Student: The target is a Rap1a immunity protein domain-containing protein from Paracoccaceae.

Target sequence: MFRPVTLSLCLALAAGPGHALRCASLDAAAMYRHAAGSEHRHVIVHGAFLRDGPDRPLPVETEEGAPASYLYDALFFGDIASRVGFHTPAELEVTVLVACVSAWCGTPPEDGEDVLAFLRMDDNRDYYLEVEPCPTTLLVAPAQDDLDRITACMAGRDCGMDD

Starting minibinder: SAFELLALLKGPGLSFDERETVVEKLKAKVDAARAAAGGDEDDPEVKRARRHLQMGKVLFERWVAANAPEKKDEHDAIIERLQ

The predicted pose of the binder on its target:
Amino acid sequence: MFRPVTLSLCLALAAGPGHALRCASLDAAAMYRHAAGSEHRHVIVHGAFLRDGPDRPLPVETEEGAPASYLYDALFFGDIASRVGFHTPAELEVTVLVACVSAWCGTPPEDGEDVLAFLRMDDNRDYYLEVEPCPTTLLVAPAQDDLDRITACMAGRDCGMDD
Amino acid sequence: SAFELLALLKGPGLSFDERETVVEKLKAKVDAARAAAGGDEDDPEVKRARRHLQMGKVLFERWVAANAPEKKDEHDAIIERLQ
Repeated sequence: MFRPVTLSLCLALAAGPGHALRCASLDAAAMYRHAAGSEHRHVIVHGAFLRDGPDRPLPVETEEGAPASYLYDALFFGDIASRVGFHTPAELEVTVLVACVSAWCGTPPEDGEDVLAFLRMDDNRDYYLEVEPCPTTLLVAPAQDDLDRITACMAGRDCGMDD
Repeated sequence: SAFELLALLKGPGLSFDERETVVEKLKAKVDAARAAAGGDEDDPEVKRARRHLQMGKVLFERWVAANAPEKKDEHDAIIERLQ
């Protein structure tokens, strides 16, 4: 005879945390500090992306049966941050790098979606958006307070040291 | 300029009709670039103008979905006309 409790437990197990990747939630200031601590240079932007080409595989080892990391070409339209705000209009060619770790892939921005993004800039002034399963470079639908925090960080003001 | 037109579409301040007008201006820039290039679709300025128009269409579509979903059929007719 089935017990009603057994059915309820099966549903709970199907939704368990062992099925999903757990990420620390970063606010705008934490994303800034993460980028500022990197060995790479970053340009911080607010605006929207438009896909400009097909997905292409990254030449990295992929676990059997797991999704492959990939990249695509995109255009960015919006503003570049400075110590006085997001007031420098820019059109940038950006390579979006989407990393997959085991079964989990980063979520790239949708076309036209409003985002705050941290672009890695290499020595040739080529721009990359690194999209990983735990988001550190992209904030979708940023609030004005998020943008103001980035401006404060860049101006050497309070950059959220509230751990 | 095309950046100014895209900035208007990114912002909240325009009506549906004003957004249609801005996207039409982006289309006019494509037509002007084509004429200047003698119809060469591979001309860099034609390609750039088409990219601006495509972003404008995407921004208009997203604004309609979020702010005026009852106008979706009207929006779709506009996009079809701008082909």

Tutor: All structures and binding effects here are model predictions, not experimental findings.

Student: Is it true that R51Y/Q54Y would leave binding unaffected?

Tutor: No, predicted binding drops sharply. In the starting binder's third helix, R51 forms a salt bridge with target D52 and rests against L75, while Q54 touches target L50. The mutant has no reliable pose. Lost charge or added bulk could be responsible, so the starting design remains the current lead.

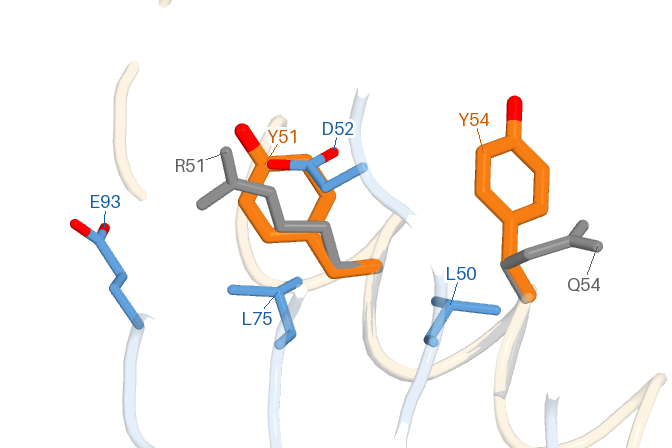
R51Y/Q54Y is overlaid on the earlier pose near L50, D52 and L75, with old side chains gray, new ones orange and target residues blue. The close-ups each come from a single predicted structure, whose polar contacts are dashed; the discussion ignores those that don't recur across predictions.

Student: What's the effect of F3H/L6V/R62H?

Tutor: Negative, the model predicts. In helix 1, H3 gives up phenylalanine's contact with target A90 but hydrogen-bonds to E91, and V6 still touches target F77. In helix 3, H62 trades arginine's salt bridge with target E110 for a hydrogen bond to the D111 backbone. That may be a poor exchange, though no edit is isolated.

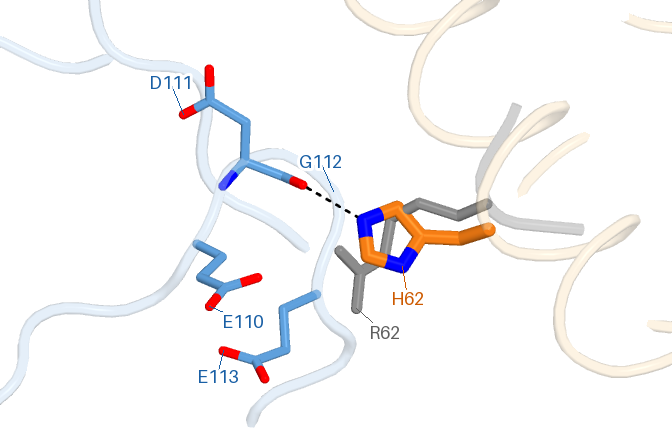
R62H is shown beside target E110, D111, G112 and E113.

Student: Is the binder worse than the current lead after L6F/M55L/R62F?

Tutor: Yes, it is predicted to bind far worse, and cannot be placed with confidence. In the lead, L6 touches target F77, and M55 in helix 3 lies against target A48, F49, L50 and F77. Branched leucine may fit there less well than flexible methionine, and phenylalanine cannot replace R62's salt bridge.

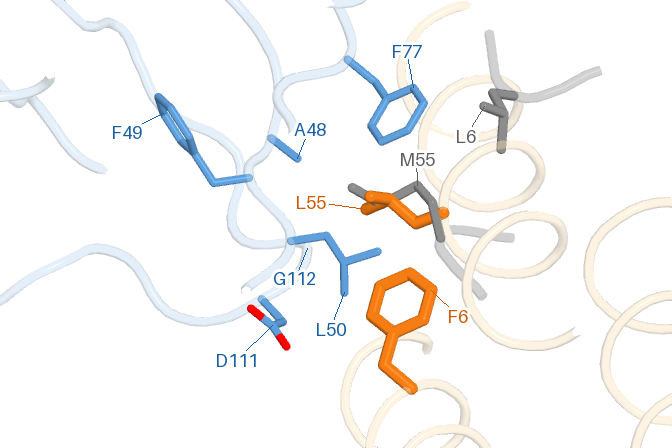
M55L and L6F are shown with target A48, F49, L50 and F77.

Student: Would you call the binder stronger or weaker with K10M?

Tutor: Stronger, by prediction. K10, in helix 1, only grazes target H46, G47, F77 and G78. M10 settles against F77, and binder F3 gains contact with G78. An uncharged, greasy side chain probably suits that aromatic ring better than lysine does. This mutant becomes the current lead.

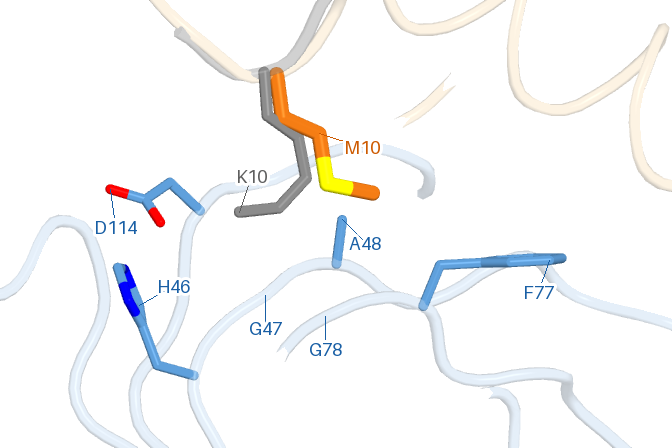
K10M is shown near target H46, G47, F77 and G78.

Student: Is binding impaired by R51K/K71L?

Tutor: No, predicted binding is preserved. Like arginine, K51 pairs with target D52 and touches L75, so either positive side chain appears to serve. Binder position 71, in a loop, makes no lasting target contact before or after. With no clear gain, neither edit is kept.

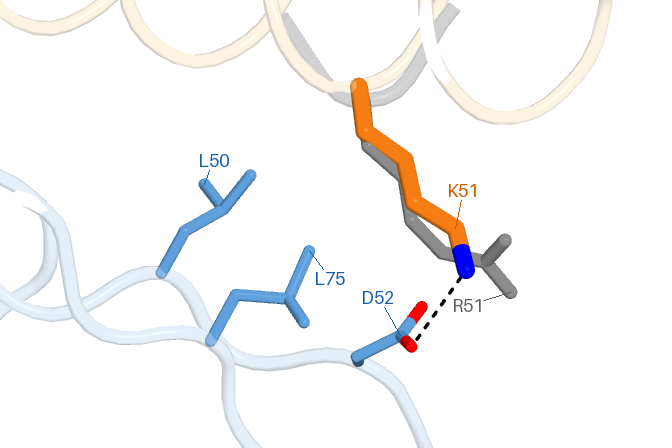
R51K is shown with target L50, D52 and L75.

Student: Is H52R/M55Q/V58N expected to be affinity-enhancing or affinity-reducing?

Tutor: Expected to be strongly reducing, with no dependable pose. In the lead, binder H52 touches target F77 and hydrogen-bonds to E91, while V58 rests on target D111. All these edits fall in helix 3. Putting polar glutamine on M55's hydrophobic patch is one plausible cause.

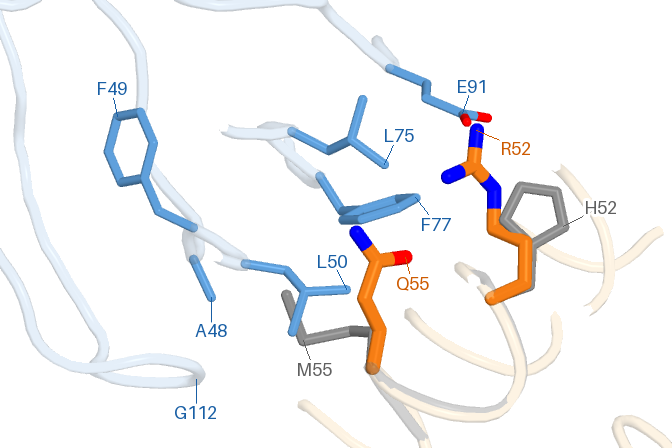
M55Q and H52R are overlaid on the earlier pose near target L50, F77 and E91.

Student: Would F3L/K25E leave binding unaffected?

Tutor: No, predicted binding rises. F3 lies against target F77, G78, P89 and A90, whereas the smaller L3 touches F77 and E91. Position 25, in helix 2, has no stable target contact either way. Leucine may fit better, or the charge reversal may help indirectly. Both edits enter the current lead.

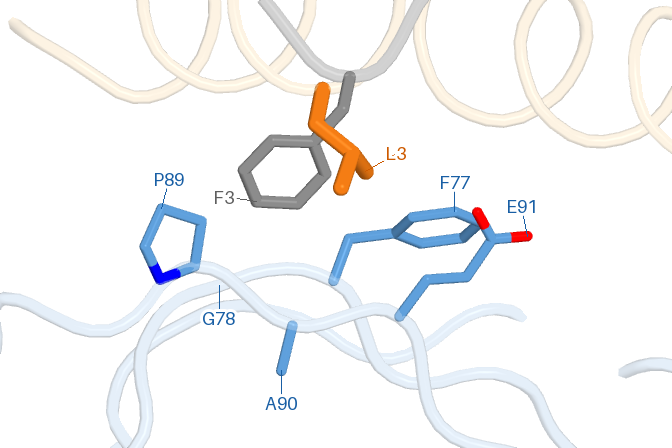
F3L is shown with target F77, G78, P89, A90 and E91.

Student: What's the effect of A28E/R51K/A68Q?

Tutor: Positive, in the prediction. K51 keeps arginine's salt bridge with target D52 and its contact with L75. Binder positions 28, in helix 2, and 68, in a loop, make no consistent target contact before or after. The contacts don't explain the gain, and R51K was neutral alongside K71L. All three edits carry forward into the current lead.

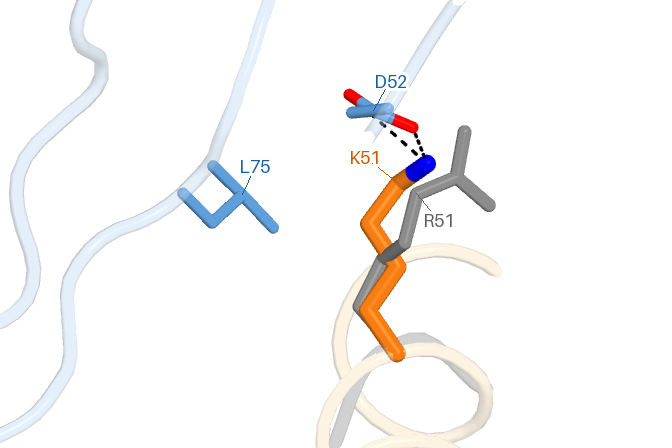
R51K is shown beside target D52 and L75.

Student: Does Q54N/M55F make a worse binder than the current lead?

Tutor: Yes, predicted binding is much worse. The shorter N54 hardly reaches target L50. F55 still meets target A48, F49, L50 and F77 but loses the contact methionine now makes with G112, and binder K51 comes away from L75. A rigid ring may seat the helix differently, though the shortening at 54 could also matter.

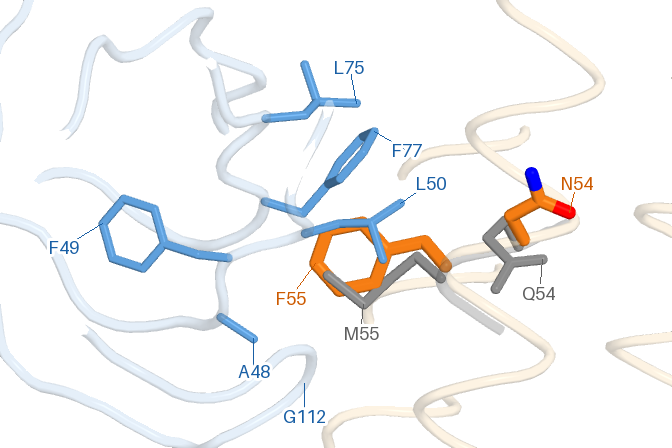
M55F and Q54N are shown with target A48, L50, F77 and G112.

Student: With R62Y, is the binder stronger or weaker?

Tutor: Much weaker, the model says. R62 forms a salt bridge with target E110 and lies against G112 and E113, while tyrosine merely brushes E113. Binder K51 also loses its packing against target D52, and M55 its contact with G112. Since this edit stands alone, it suggests that arginine's charge and reach anchor helix 3 to this acidic loop.

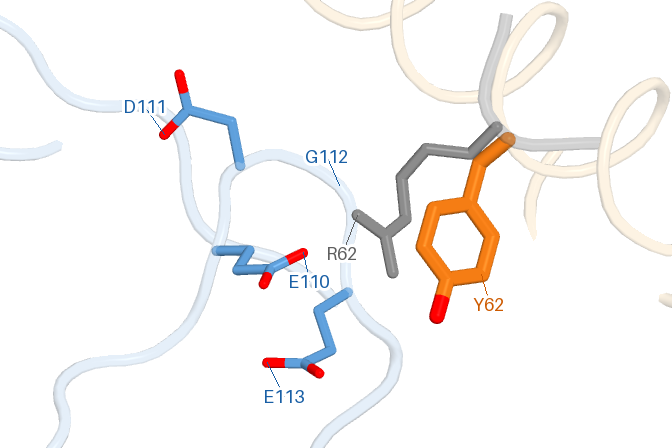
R62Y is shown with target E110, G112 and E113.

Student: Does L3E/M55F/E74D impair binding?

Tutor: Yes, severely, by prediction. E3 still touches target F77 but puts a negative charge near E91, where repulsion is likely. F55 again misses target G112. Binder H52 loses F77, and new contacts from A7 to F77 and M10 to G47 apparently don't compensate. Position 74, in helix 4, stays without a regular target contact.

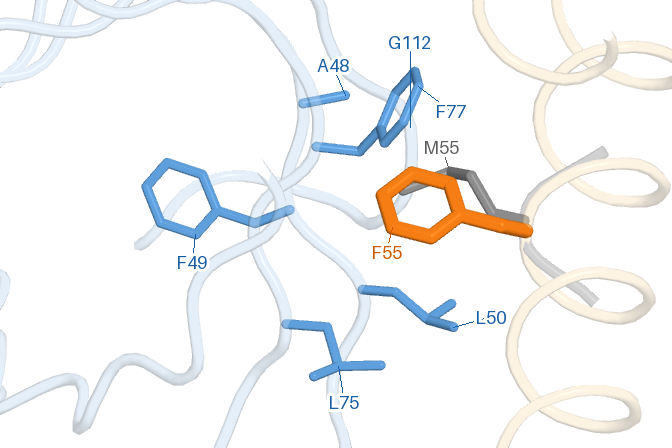
M55F is shown with target A48, F49, L50, F77 and G112.

Student: Should we expect R48S/M55D/V58L to enhance or reduce affinity?

Tutor: We expect a large reduction, and no trustworthy pose emerges. In the lead, R48 in helix 3 forms a salt bridge with target E91, which serine cannot do. Aspartate at 55 would bring charge to a hydrophobic patch, and leucine adds bulk where V58 meets target D111. Any of these could contribute.

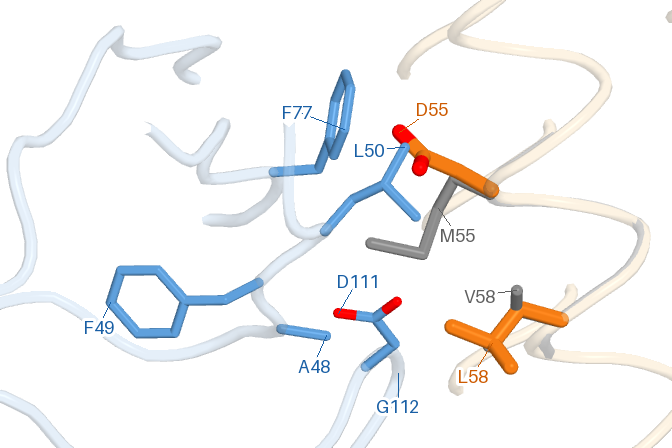
M55D and V58L are overlaid on the earlier pose near target L50, F77 and D111.

Student: Is it true that Q54I would leave binding unaffected?

Tutor: Yes, predicted binding is essentially unchanged. Isoleucine rests against target L50, as glutamine does. That suggests the contact matters more here than the amide group. The current lead keeps Q54.

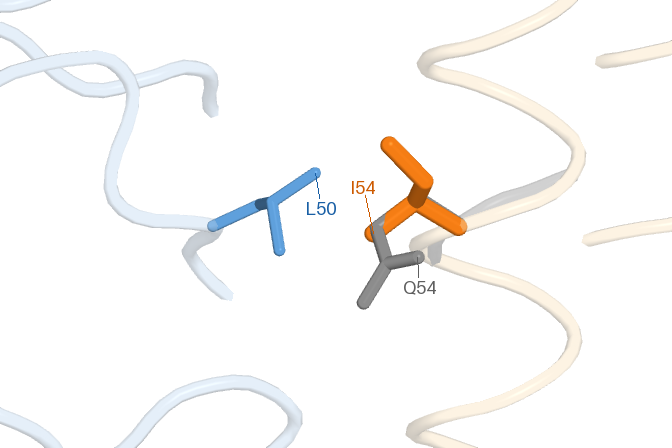
Q54I is shown beside target L50.

Student: What's the effect of M10K/Q54D/R62Y?

Tutor: Negative, and the predicted loss is large. K10 touches target G47 in place of F77, and the short D54 scarcely meets L50. Y62 lies against target G112 and E113 this time but lacks the E110 salt bridge. Binder K51 and M55 again lose packing against D52 and G112, respectively. R62Y is costly alone, and undoing K10M probably hurts too.

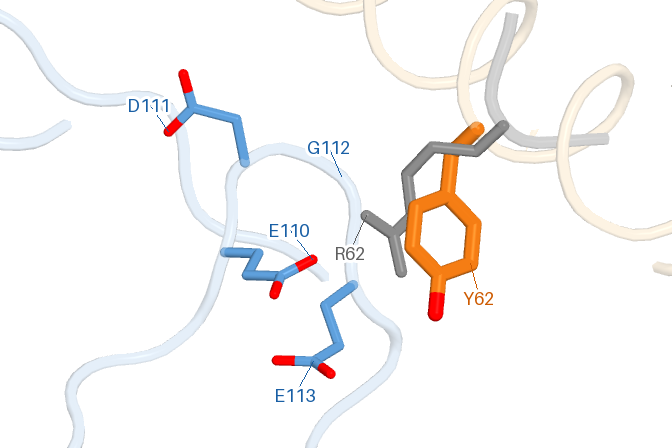
R62Y is shown near target E110, D111, G112 and E113.

Student: Is the binder worse than the current lead after M55Q/V58N?

Tutor: Yes, it is predicted to bind far worse, with no convincing pose. Polar amides replace the nonpolar side chains facing the target's F77 patch and D111. Binder H52 is intact here, so this pair is enough to cause a large loss, although we can't divide the blame between them.

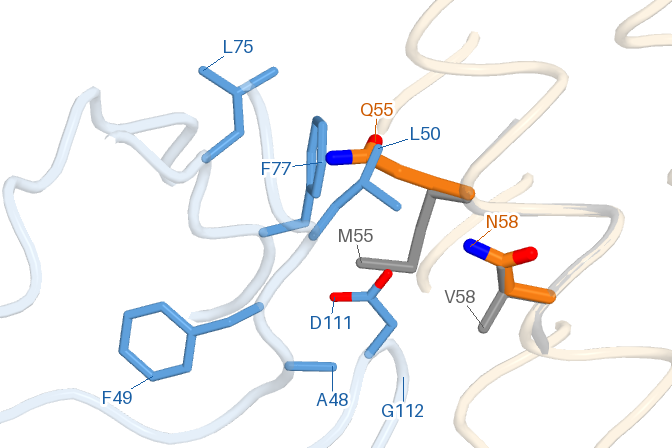
M55Q/V58N is overlaid on the earlier pose near target L50, F77, D111 and G112.

Student: Which design comes out best overall?

Tutor: The one carrying F3L/K10M/K25E/A28E/R51K/A68Q. It is predicted to bind far better than the starting design, with a confidently modelled interface.

Final sequence: SALELLALLMGPGLSFDERETVVEELKEKVDAARAAAGGDEDDPEVKRARKHLQMGKVLFERWVAANQPEKKDEHDAIIERLQ

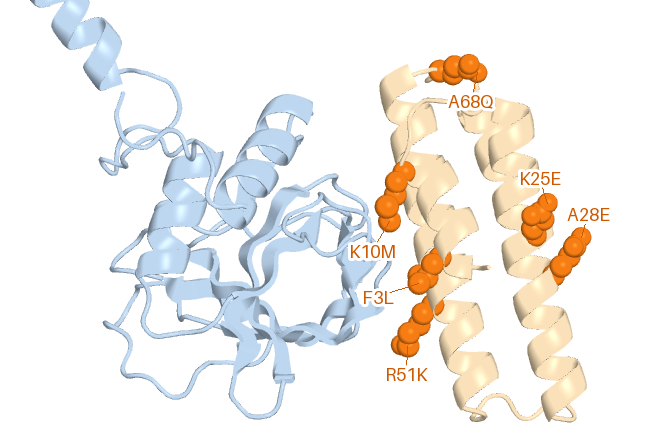
The final complex shows the target in pale blue, the binder in pale orange and side chains that differ from the start as orange spheres.

Student: What does this target want from a binder?

Tutor: The predictions favor hydrophobic packing on its strands, flanked by positive charges. Binder L3, L6 and M10 gather around target F77, as does H52, which also hydrogen-bonds to E91. M55 covers target A48, F49, L50 and F77 and reaches G112. Every mutant replacing it fares far worse, though each carries other edits.

Around that patch, the favored salt bridges run from binder R48 to target E91, from lysine or arginine at 51 to D52, and from R62 to E110, with the best evidence for R62. Glutamine or isoleucine at 54 suits target L50, while binder V58 and L59 rest on the loop at D111 and G112.

The predictions argue against tyrosine at 62 and lysine at 10. Less certainly, because the edits come in groups, they disfavor an acid at 3, short polar side chains at 54 or 58, and aromatic, branched or polar replacements for M55.